Client: The target is an integron gene cassette protein from Rosistilla: MSNAQRLDEVRAFLQAWFSKSHPSNVWSATESILISDGHYCGRRFAFGPYTAIWFVEENQVKIFDPDGSVAVRQDCSELFGEEPTIEIRRAA

The starting antibody Fv is: VH: QVQLVQSGAEVKKPGASVKVSCKASGYTFTDYAINWVRQAPGQGLEWMGDIMIEFGITQYDKKFQGRVTMTRDTSISTAYMELSRLRSDDTAVYYCARLDSSGKYPKGFAVWGQGTTVTVSS VL: DIQMTQSPSFLSASVGDRVTITCRASQGIYNYLAWYQQKPEKAPKRLIYAASNLASGVPSRFSGSGSGTEFTLTISSLQPEDFATYYCQQLYAPPTTFGQGTKLEIK

Computed backbone of the complex, before any changes:
Amino acid sequence: MSNAQRLDEVRAFLQAWFSKSHPSNVWSATESILISDGHYCGRRFAFGPYTAIWFVEENQVKIFDPDGSVAVRQDCSELFGEEPTIEIRRAA
Amino acid sequence: QVQLVQSGAEVKKPGASVKVSCKASGYTFTDYAINWVRQAPGQGLEWMGDIMIEFGITQYDKKFQGRVTMTRDTSISTAYMELSRLRSDDTAVYYCARLDSSGKYPKGFAVWGQGTTVTVSS
Amino acid sequence: DIQMTQSPSFLSASVGDRVTITCRASQGIYNYLAWYQQKPEKAPKRLIYAASNLASGVPSRFSGSGSGTEFTLTISSLQPEDFATYYCQQLYAPPTTFGQGTKLEIK
Repeated sequence: MSNAQRLDEVRAFLQAWFSKSHPSNVWSATESILISDGHYCGRRFAFGPYTAIWFVEENQVKIFDPDGSVAVRQDCSELFGEEPTIEIRRAA
Repeated sequence: QVQLVQSGAEVKKPGASVKVSCKASGYTFTDYAINWVRQAPGQGLEWMGDIMIEFGITQYDKKFQGRVTMTRDTSISTAYMELSRLRSDDTAVYYCARLDSSGKYPKGFAVWGQGTTVTVSS
Repeated sequence: DIQMTQSPSFLSASVGDRVTITCRASQGIYNYLAWYQQKPEKAPKRLIYAASNLASGVPSRFSGSGSGTEFTLTISSLQPEDFATYYCQQLYAPPTTFGQGTKLEIK
């Protein structure tokens, strides 16, 4: 699966989650790259009052409630139909 | 009971930096974000940005991008806002605040710090 | 960015009056709106959230209504402690933005 296809899967996941949680609201999201300490860390999605972040090192998408607490933790390997990475196992 | 207590007033010269602290108590500090809002004398409220405490992930209003840095120290439940290259129009009261939500909807800023006056004068 | 415009900017009223303050959003924000009261040299105090829900500990003379782009805060019978500046805030999309404020003074 290409990186573009992976990004589309993440977008679809977020849209489905938002539509279930807010069926009356129109889906609209803005995206930005996330850089920390000069390194690419992932992609940020802003939609309605929510933020989601695709953390590349964890290979996980997190959806945050408006107060900053984590609402959803989604493994991207499950989302992409790929095998889990080693760092999501016992060593973590 | 949720409480946010800020550091004391600061007087700075143009070109300096200021770092305001916001100590949280009464809740699990790492589970929530801290927002920063400022208010110039006689003016309205202006959101500056927020920090998601657990991950140290920040979001800044474009007006402050490049001059503001928001950080935290989880060992002492304290958030920080640092504003650099200060100008006289940065004179304001700086507030930290926590946004409440109930699953589906944001409930606004229920808890505010007492505010920190920063005066920038030449 | 979503702009929030309050009207009036200044209001003079007497104790016992019914007052209404309006807030208009530059685009639809559903009901993601809060109202705050601020007295001089104090932090804002939340009055209303989700456009119409009264925050805990806020007197029942305060009420909010509206959705989409137009919202109102109503004080049904003005009390001496209600003379303050009032702000609306949209919480629909970042950056969260406030109206410019409505200063309510005693007549």

Consultant: All structures and binding effects here are computed, not measured.

Client: Numbering each chain sequentially, heavy-chain (HC) Leu99 rests on target Pro66 and Asp67, and light-chain (LC) Pro94 grazes target Gly48. Is HC L99K + LC P94T a predicted upgrade?

Consultant: No, more of a sidegrade, so the start remains our reference, the design to beat. HC Lys99 keeps only target Pro66, and LC Thr94 has no stable contact. The lost contacts may matter little, or be offset.

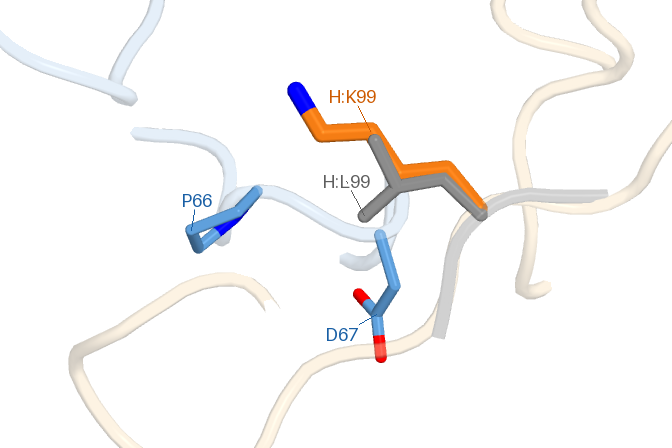
HC L99K beside target Pro66 and Asp67, with the old side chain gray, the new orange and the target blue. In every panel, a dashed line is a polar contact in that particular model; the text goes by what most predictions agree on, which may be fewer bonds.

Client: HC Glu54 forms a salt bridge with target Arg73, and the HC Lys104 backbone hydrogen-bonds to target Tyr50. Suppose someone swaps in HC E54Q + K104Q. Would that upgrade predicted binding?

Consultant: No, more of a wash. HC Gln54 loses the bridge and skims target Val70, while HC Gln104 keeps the backbone bond and leans on target Trp17 and Tyr50. Loss and gain may cancel, and the reference stays.

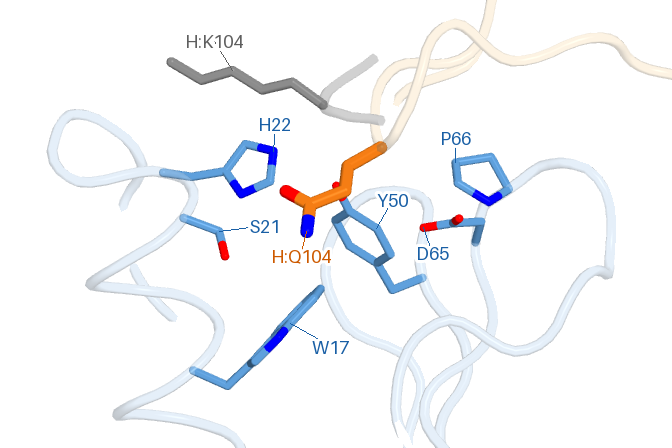
HC K104Q near target Trp17, His22 and Tyr50.

Client: HC Ile57 nestles against target Leu34, Ile53 and Phe55. HC Ser101 touches target Asp67, as does HC Asp100, faintly. LC Tyr32 hydrogen-bonds to target His22 and Asn25 and meets Pro49. Does HC I57L + D100Y + S101R + LC Y32N leave predicted binding intact?

Consultant: No, it impairs it severely. No reliable pose emerges, so contacts cannot explain why. Possibly the shorter LC Asn32 cannot reach the tyrosine's partners.

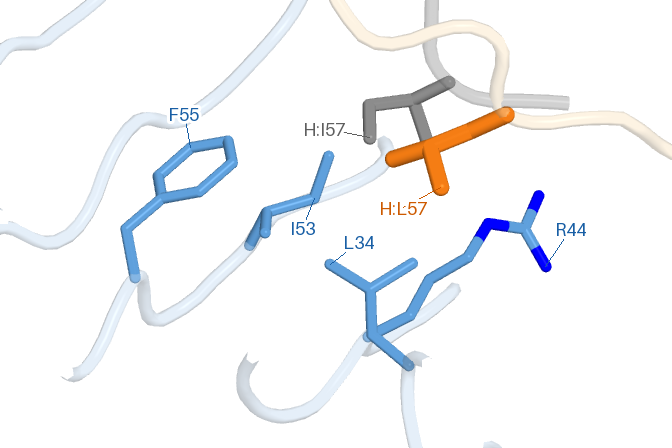
HC I57L among target Leu34, Ile53 and Phe55.

Client: HC Tyr32, Ser101 and, marginally, Asp100 meet target Asp67, while HC Lys104 bonds to target Tyr50. Is HC Y32H + D100I + S101R + K104E something I'd regret ordering?

Consultant: Probably; predicted binding gets far worse, and the geometry is uncertain. Glutamate near target Asp65 could be repelled, but no edit can be singled out.

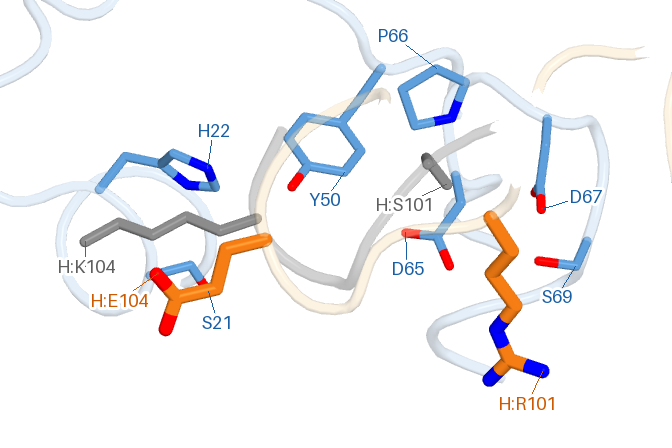
HC S101R + K104E near target Tyr50, Asp65 and Asp67.

Client: HC L99F + LC P94Y replaces the leucine on target Pro66 and Asp67 and the proline skimming target Gly48. Is that modelled as a stronger binder than the reference, or a weaker one?

Consultant: A weaker one, with no trustworthy placement. The larger rings may crowd these target loops, though that is conjecture.

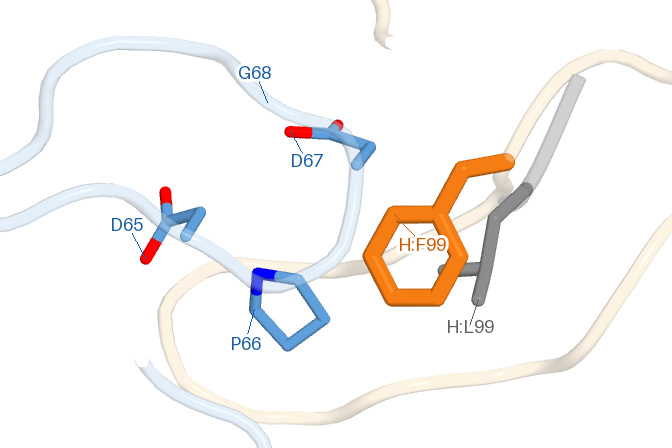
HC L99F, overlaid on the reference pose, beside target Pro66 and Asp67.

Client: HC Met52 lies against target Phe64, and HC Lys107 has no lasting target contact. Is HC M52L + K107Y expected to bind more tightly than the reference?

Consultant: Yes, more tightly in the prediction, and it becomes the reference. HC Leu52 touches target Phe64 and Gly68, HC Tyr107 finds no steady partner, and HC Ser101 eases off target Asp67. Branched leucine may fit this hydrophobic spot better, although HC Tyr107 could help indirectly.

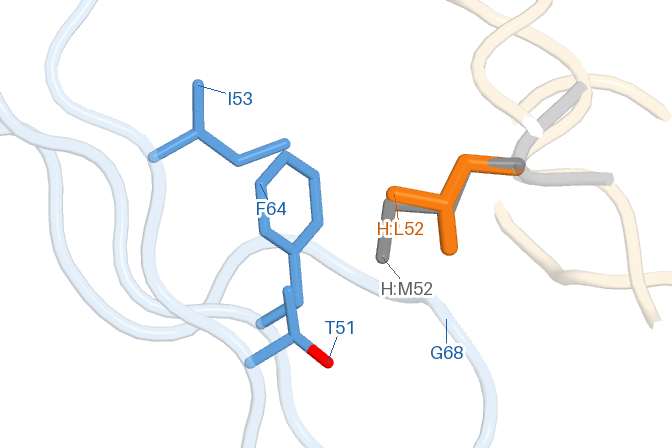
HC M52L beside target Phe64 and Gly68.

Client: HC Tyr32 sits on target Asp67, and LC Tyr32 engages target His22, Asn25 and Pro49. Is HC Y32V + LC Y32W an upgrade?

Consultant: No, a predicted downgrade. HC Val32 keeps target Asp67, which gains a backbone bond with HC Gly103. LC Trp32 touches target His22 and Pro49 but loses the tyrosine's hydrogen bonds, a plausible cost. LC Tyr92 also leaves target Pro49.

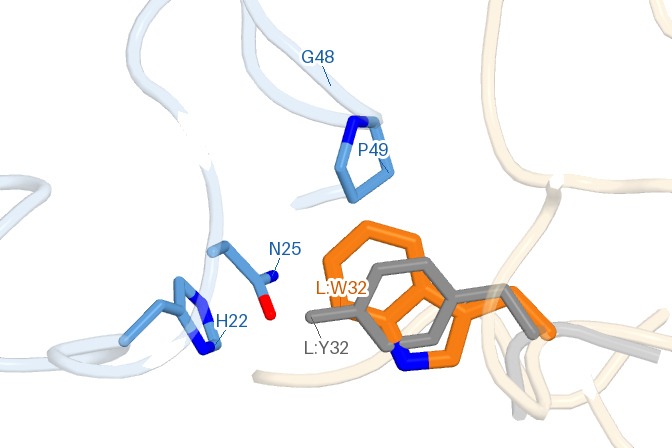
LC Y32W near target His22, Asn25 and Pro49.

Client: HC Gly103 brushes target Asp65 and Asp67, and LC Tyr92 presses on target Gly48 and Pro49. Suppose I swap in HC G103S + LC Y92N. Would that be an upgrade?

Consultant: Yes, a computed upgrade, and both edits carry forward. HC Ser103 only grazes target Asp67, as LC Asn92 does target Gly48 and Pro49. These thinner contacts don't explain the gain; perhaps that target loop prefers a smaller neighbour.

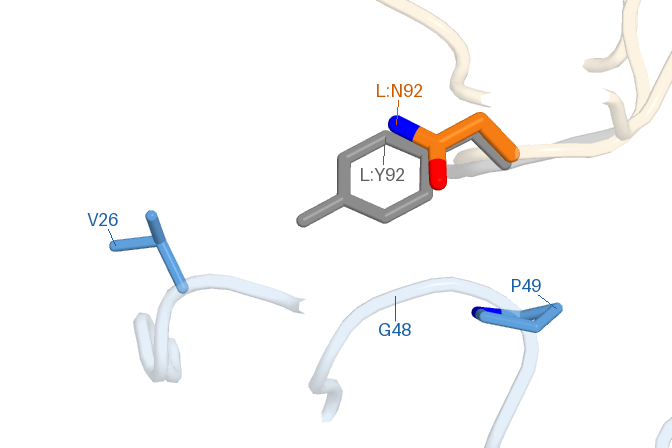
LC Y92N beside target Gly48 and Pro49.

Client: HC Tyr32 now covers target Asp67 and Ser69, and HC Lys104 retains its backbone bond to target Tyr50. Does HC Y32H + K104L leave binding intact?

Consultant: No, it impairs predicted binding. Yet HC His32 and Ser101 hydrogen-bond to target Asp67, and the HC Leu104 backbone bonds to target His22 and Tyr50. Contacts don't account for the decline; losing a positive charge near target Asp65 might.

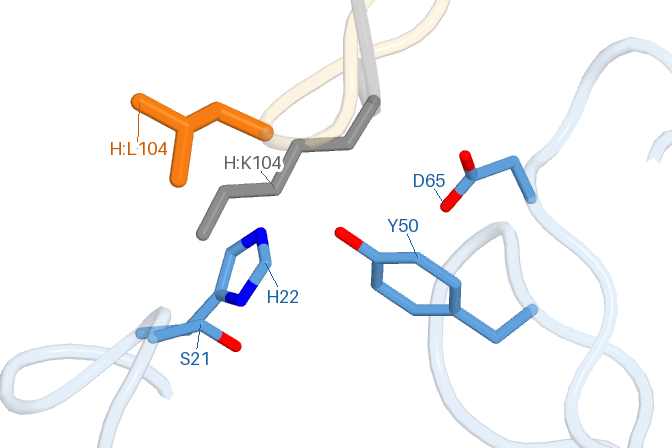
HC K104L near target His22, Tyr50 and Asp65.

Client: HC Y32R + L52S replaces the tyrosine on target Asp67 and Ser69 and the leucine on target Phe64 and Gly68. Would I regret ordering it?

Consultant: Probably; expected binding falls sharply, with no dependable pose. Small, polar serine would presumably cover target Phe64 poorly, though the arginine may contribute.

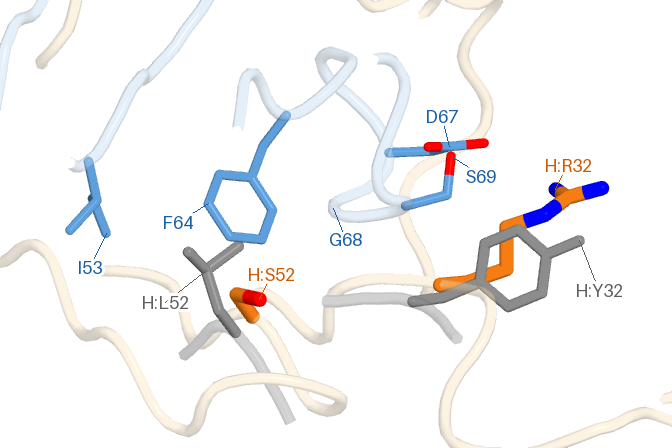
HC Y32R + L52S, overlaid on the reference pose, near target Phe64, Asp67 and Ser69.

Client: LC Asn92 and Pro94 both skim target Gly48, the former also Pro49. Which describes LC N92Y + P94T: stronger than the reference, or weaker?

Consultant: Much weaker, by prediction. LC Tyr92 again presses on target Gly48 and Pro49, while LC Thr94 has no stable contact. LC P94T was part of a neutral pair earlier, which casts suspicion on the tyrosine without isolating it.

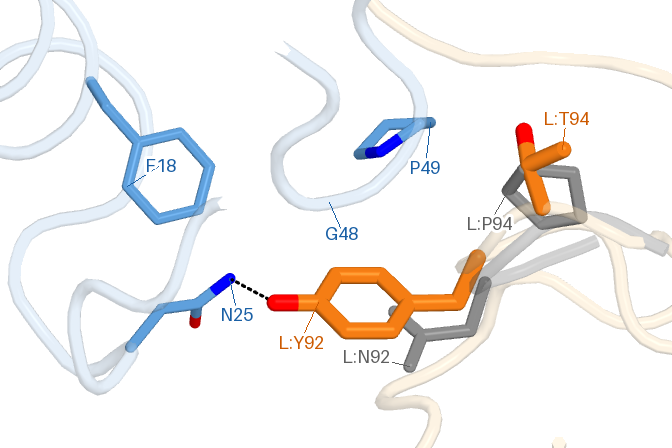
LC N92Y + P94T beside target Gly48 and Pro49.

Client: HC Lys104 bonds to target Tyr50, and HC Tyr105 leans on target His22. LC Tyr30 holds target Asn25 and Val26, and LC Asn92 brushes target Gly48 and Pro49. Does HC K104Y + Y105Q + LC Y30L + N92T bind more tightly?

Consultant: No; modelled binding is far weaker, and the new contacts are unresolved. Removing both original tyrosines may strip support from the target's His22 to Val26 loop.

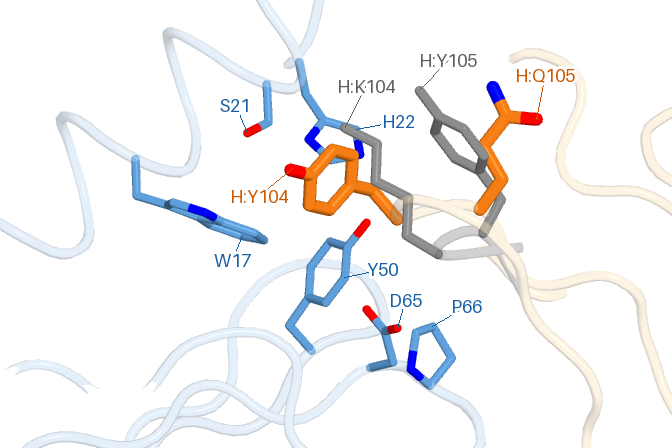
HC K104Y + Y105Q near target His22 and Tyr50.

Client: The HC Thr58 backbone hydrogen-bonds to target Arg44, and HC Ser101 just reaches target Asp67. Is HC T58Q + S101Y an upgrade?

Consultant: No, a large predicted downgrade. Without a credible pose the cause is open, but tyrosine may be too bulky beside target Asp67.

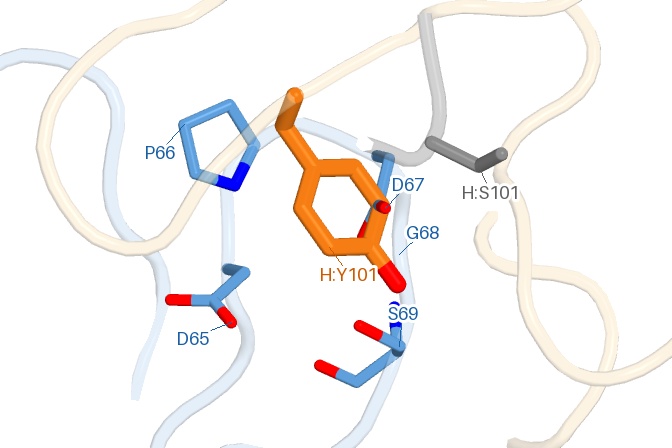
HC S101Y, overlaid on the reference pose, near target Pro66 and Asp67.

Client: Suppose HC Y32F + LC N92H replaces the tyrosine on target Asp67 and Ser69 and the asparagine grazing target Gly48 and Pro49. Would that upgrade binding?

Consultant: No, it is computed as a downgrade. HC Phe32 keeps target Asp67 but loses Ser69, and LC His92 keeps the same faint contacts. The bulkier histidine or the lost contact could be responsible.

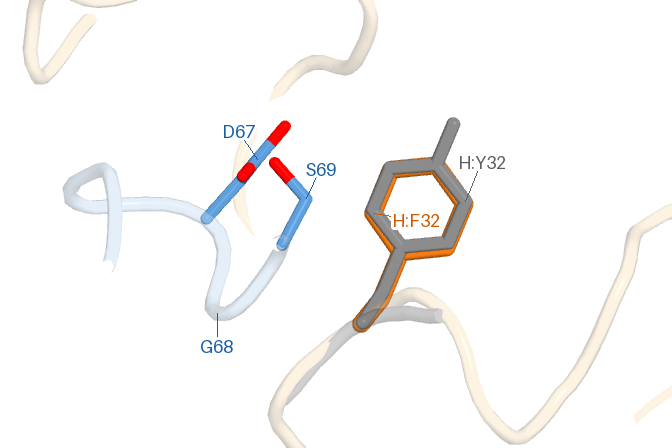
HC Y32F beside target Asp67 and Ser69.

Client: HC Glu54 now only brushes target Val70 and Arg73, while HC Tyr105 rests on target His22. Does HC E54D + Y105I leave binding intact?

Consultant: No, predicted binding suffers. HC Asp54 grazes target Ala92, and HC Ile105 grazes target Pro66, which HC Leu99 leaves. The HC Lys104 backbone gains a bond to target His22, probably a poor substitute for the ring.

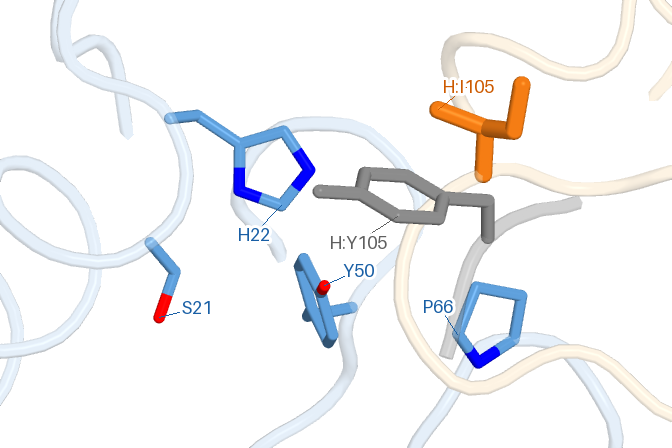
HC Y105I near target His22 and Pro66.

Client: HC Ala33 pairs backbone to backbone with target Asp67, and HC Tyr105 meets target His22. Is HC A33Q + Y105S an order I'd regret?

Consultant: Probably; modelled binding worsens. HC Gln33 keeps the pairing and adds a bond to the target Pro66 backbone, and HC Ser101 engages that loop too. But HC Ser105 merely skims target Pro66, and HC Lys104 loses its bond to target Tyr50. Again, the missing ring may outweigh new bonds.

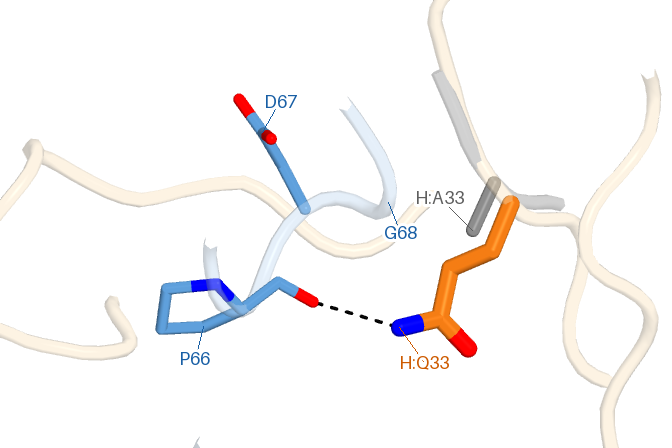
HC A33Q beside target Pro66, Asp67 and Gly68.

Client: HC Asp31 shares a backbone bond with target Ser69, and HC Tyr32 covers target Asp67 and Ser69. HC Phe55 contacts target Phe55, Lys62, Phe64 and Val70, and HC Leu99 target Pro66 and Asp67. Is HC D31E + Y32L + F55W + L99R stronger or weaker than the reference?

Consultant: A stronger binder by prediction, and the new reference. HC Glu31 loses the backbone bond, HC Leu32 keeps target Asp67, and HC Trp55 and Arg99 retain their predecessors' partners. LC Tyr32 shifts from target Pro49 onto Asn25 and Trp27, and LC Asn92 hydrogen-bonds to target Trp27. Tryptophan may cover the hydrophobic patch more fully, and arginine may complement target Asp67, but their effects are inseparable.

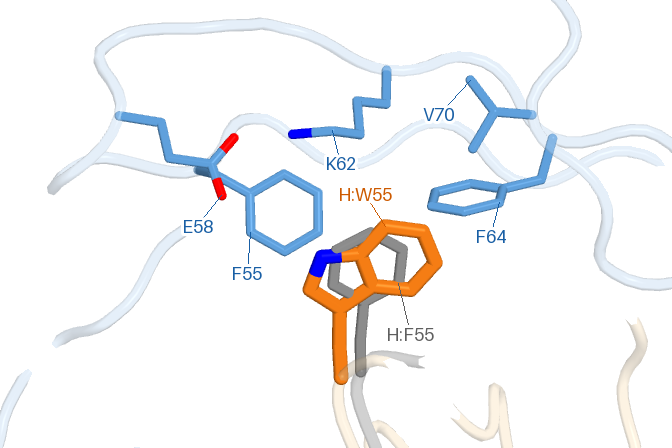
HC F55W among target Phe55, Lys62, Phe64 and Val70.

Client: HC Arg99 lies on target Pro66 and Asp67, and HC Pro106 on target Pro49 and Pro66. Does HC R99F + P106I bind more tightly than the reference?

Consultant: No; predicted binding is weaker. HC Phe99 keeps the same partners, but HC Ile106 disengages. HC Lys104 loses its bond to target Tyr50, and LC Tyr32 its packing against target Asn25 and Trp27. Proline's rigidity may organise this binder loop.

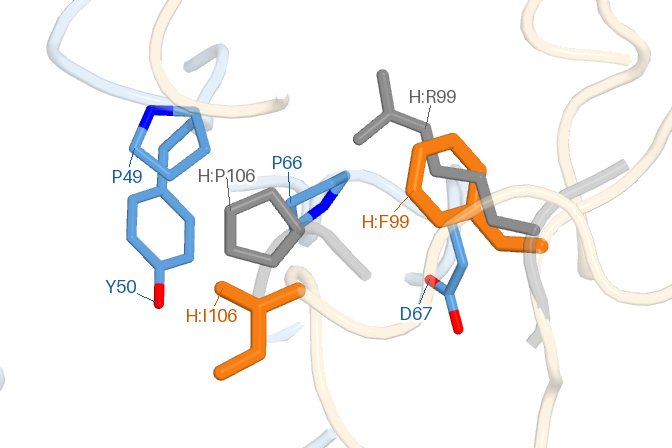
HC R99F + P106I near target Pro49, Pro66 and Asp67.

Client: Which design comes out best overall?

Consultant: The one carrying HC D31E + Y32L + M52L + F55W + L99R + G103S + K107Y + LC Y92N. It is predicted to bind far better than the start, with a confidently modelled interface: VH: QVQLVQSGAEVKKPGASVKVSCKASGYTFTELAINWVRQAPGQGLEWMGDILIEWGITQYDKKFQGRVTMTRDTSISTAYMELSRLRSDDTAVYYCARRDSSSKYPYGFAVWGQGTTVTVSS VL: DIQMTQSPSFLSASVGDRVTITCRASQGIYNYLAWYQQKPEKAPKRLIYAASNLASGVPSRFSGSGSGTEFTLTISSLQPEDFATYYCQQLNAPPTTFGQGTKLEIK

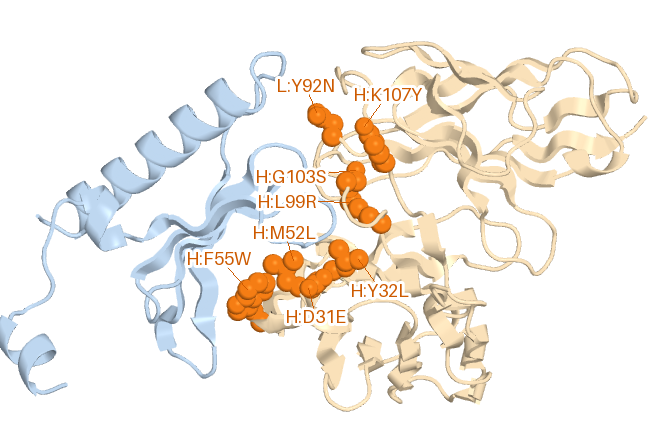
The whole final complex, with the target pale blue, the binder pale orange and side chains differing from the start as orange spheres.

Client: What does this target want from a binder?

Consultant: The predictions favor hydrophobic cover for its strands: HC Leu52 and Trp55 around target Phe64, and HC Ile57 against target Leu34, Ile53 and Phe55. At the target's Pro66 and Asp67 loop, they favor HC Leu32, small Ala33, positive Arg99 and rigid Pro106. Backbone bonds tie HC Ala33, Thr58 and Lys104 to target Asp67, Arg44 and Tyr50, respectively. Along target His22 to Trp27, they favor aromatic HC Tyr105 and hydrogen-bonding LC Tyr30, Tyr32 and Asn92.

They disfavor designs that remove those tyrosines or HC Pro106, put serine at HC 52, or place aromatic rings at HC 99, HC 101 or LC 92. Every edit comes with others, so these preferences are inferences, and extra hydrogen bonds alone do not ensure better predicted binding.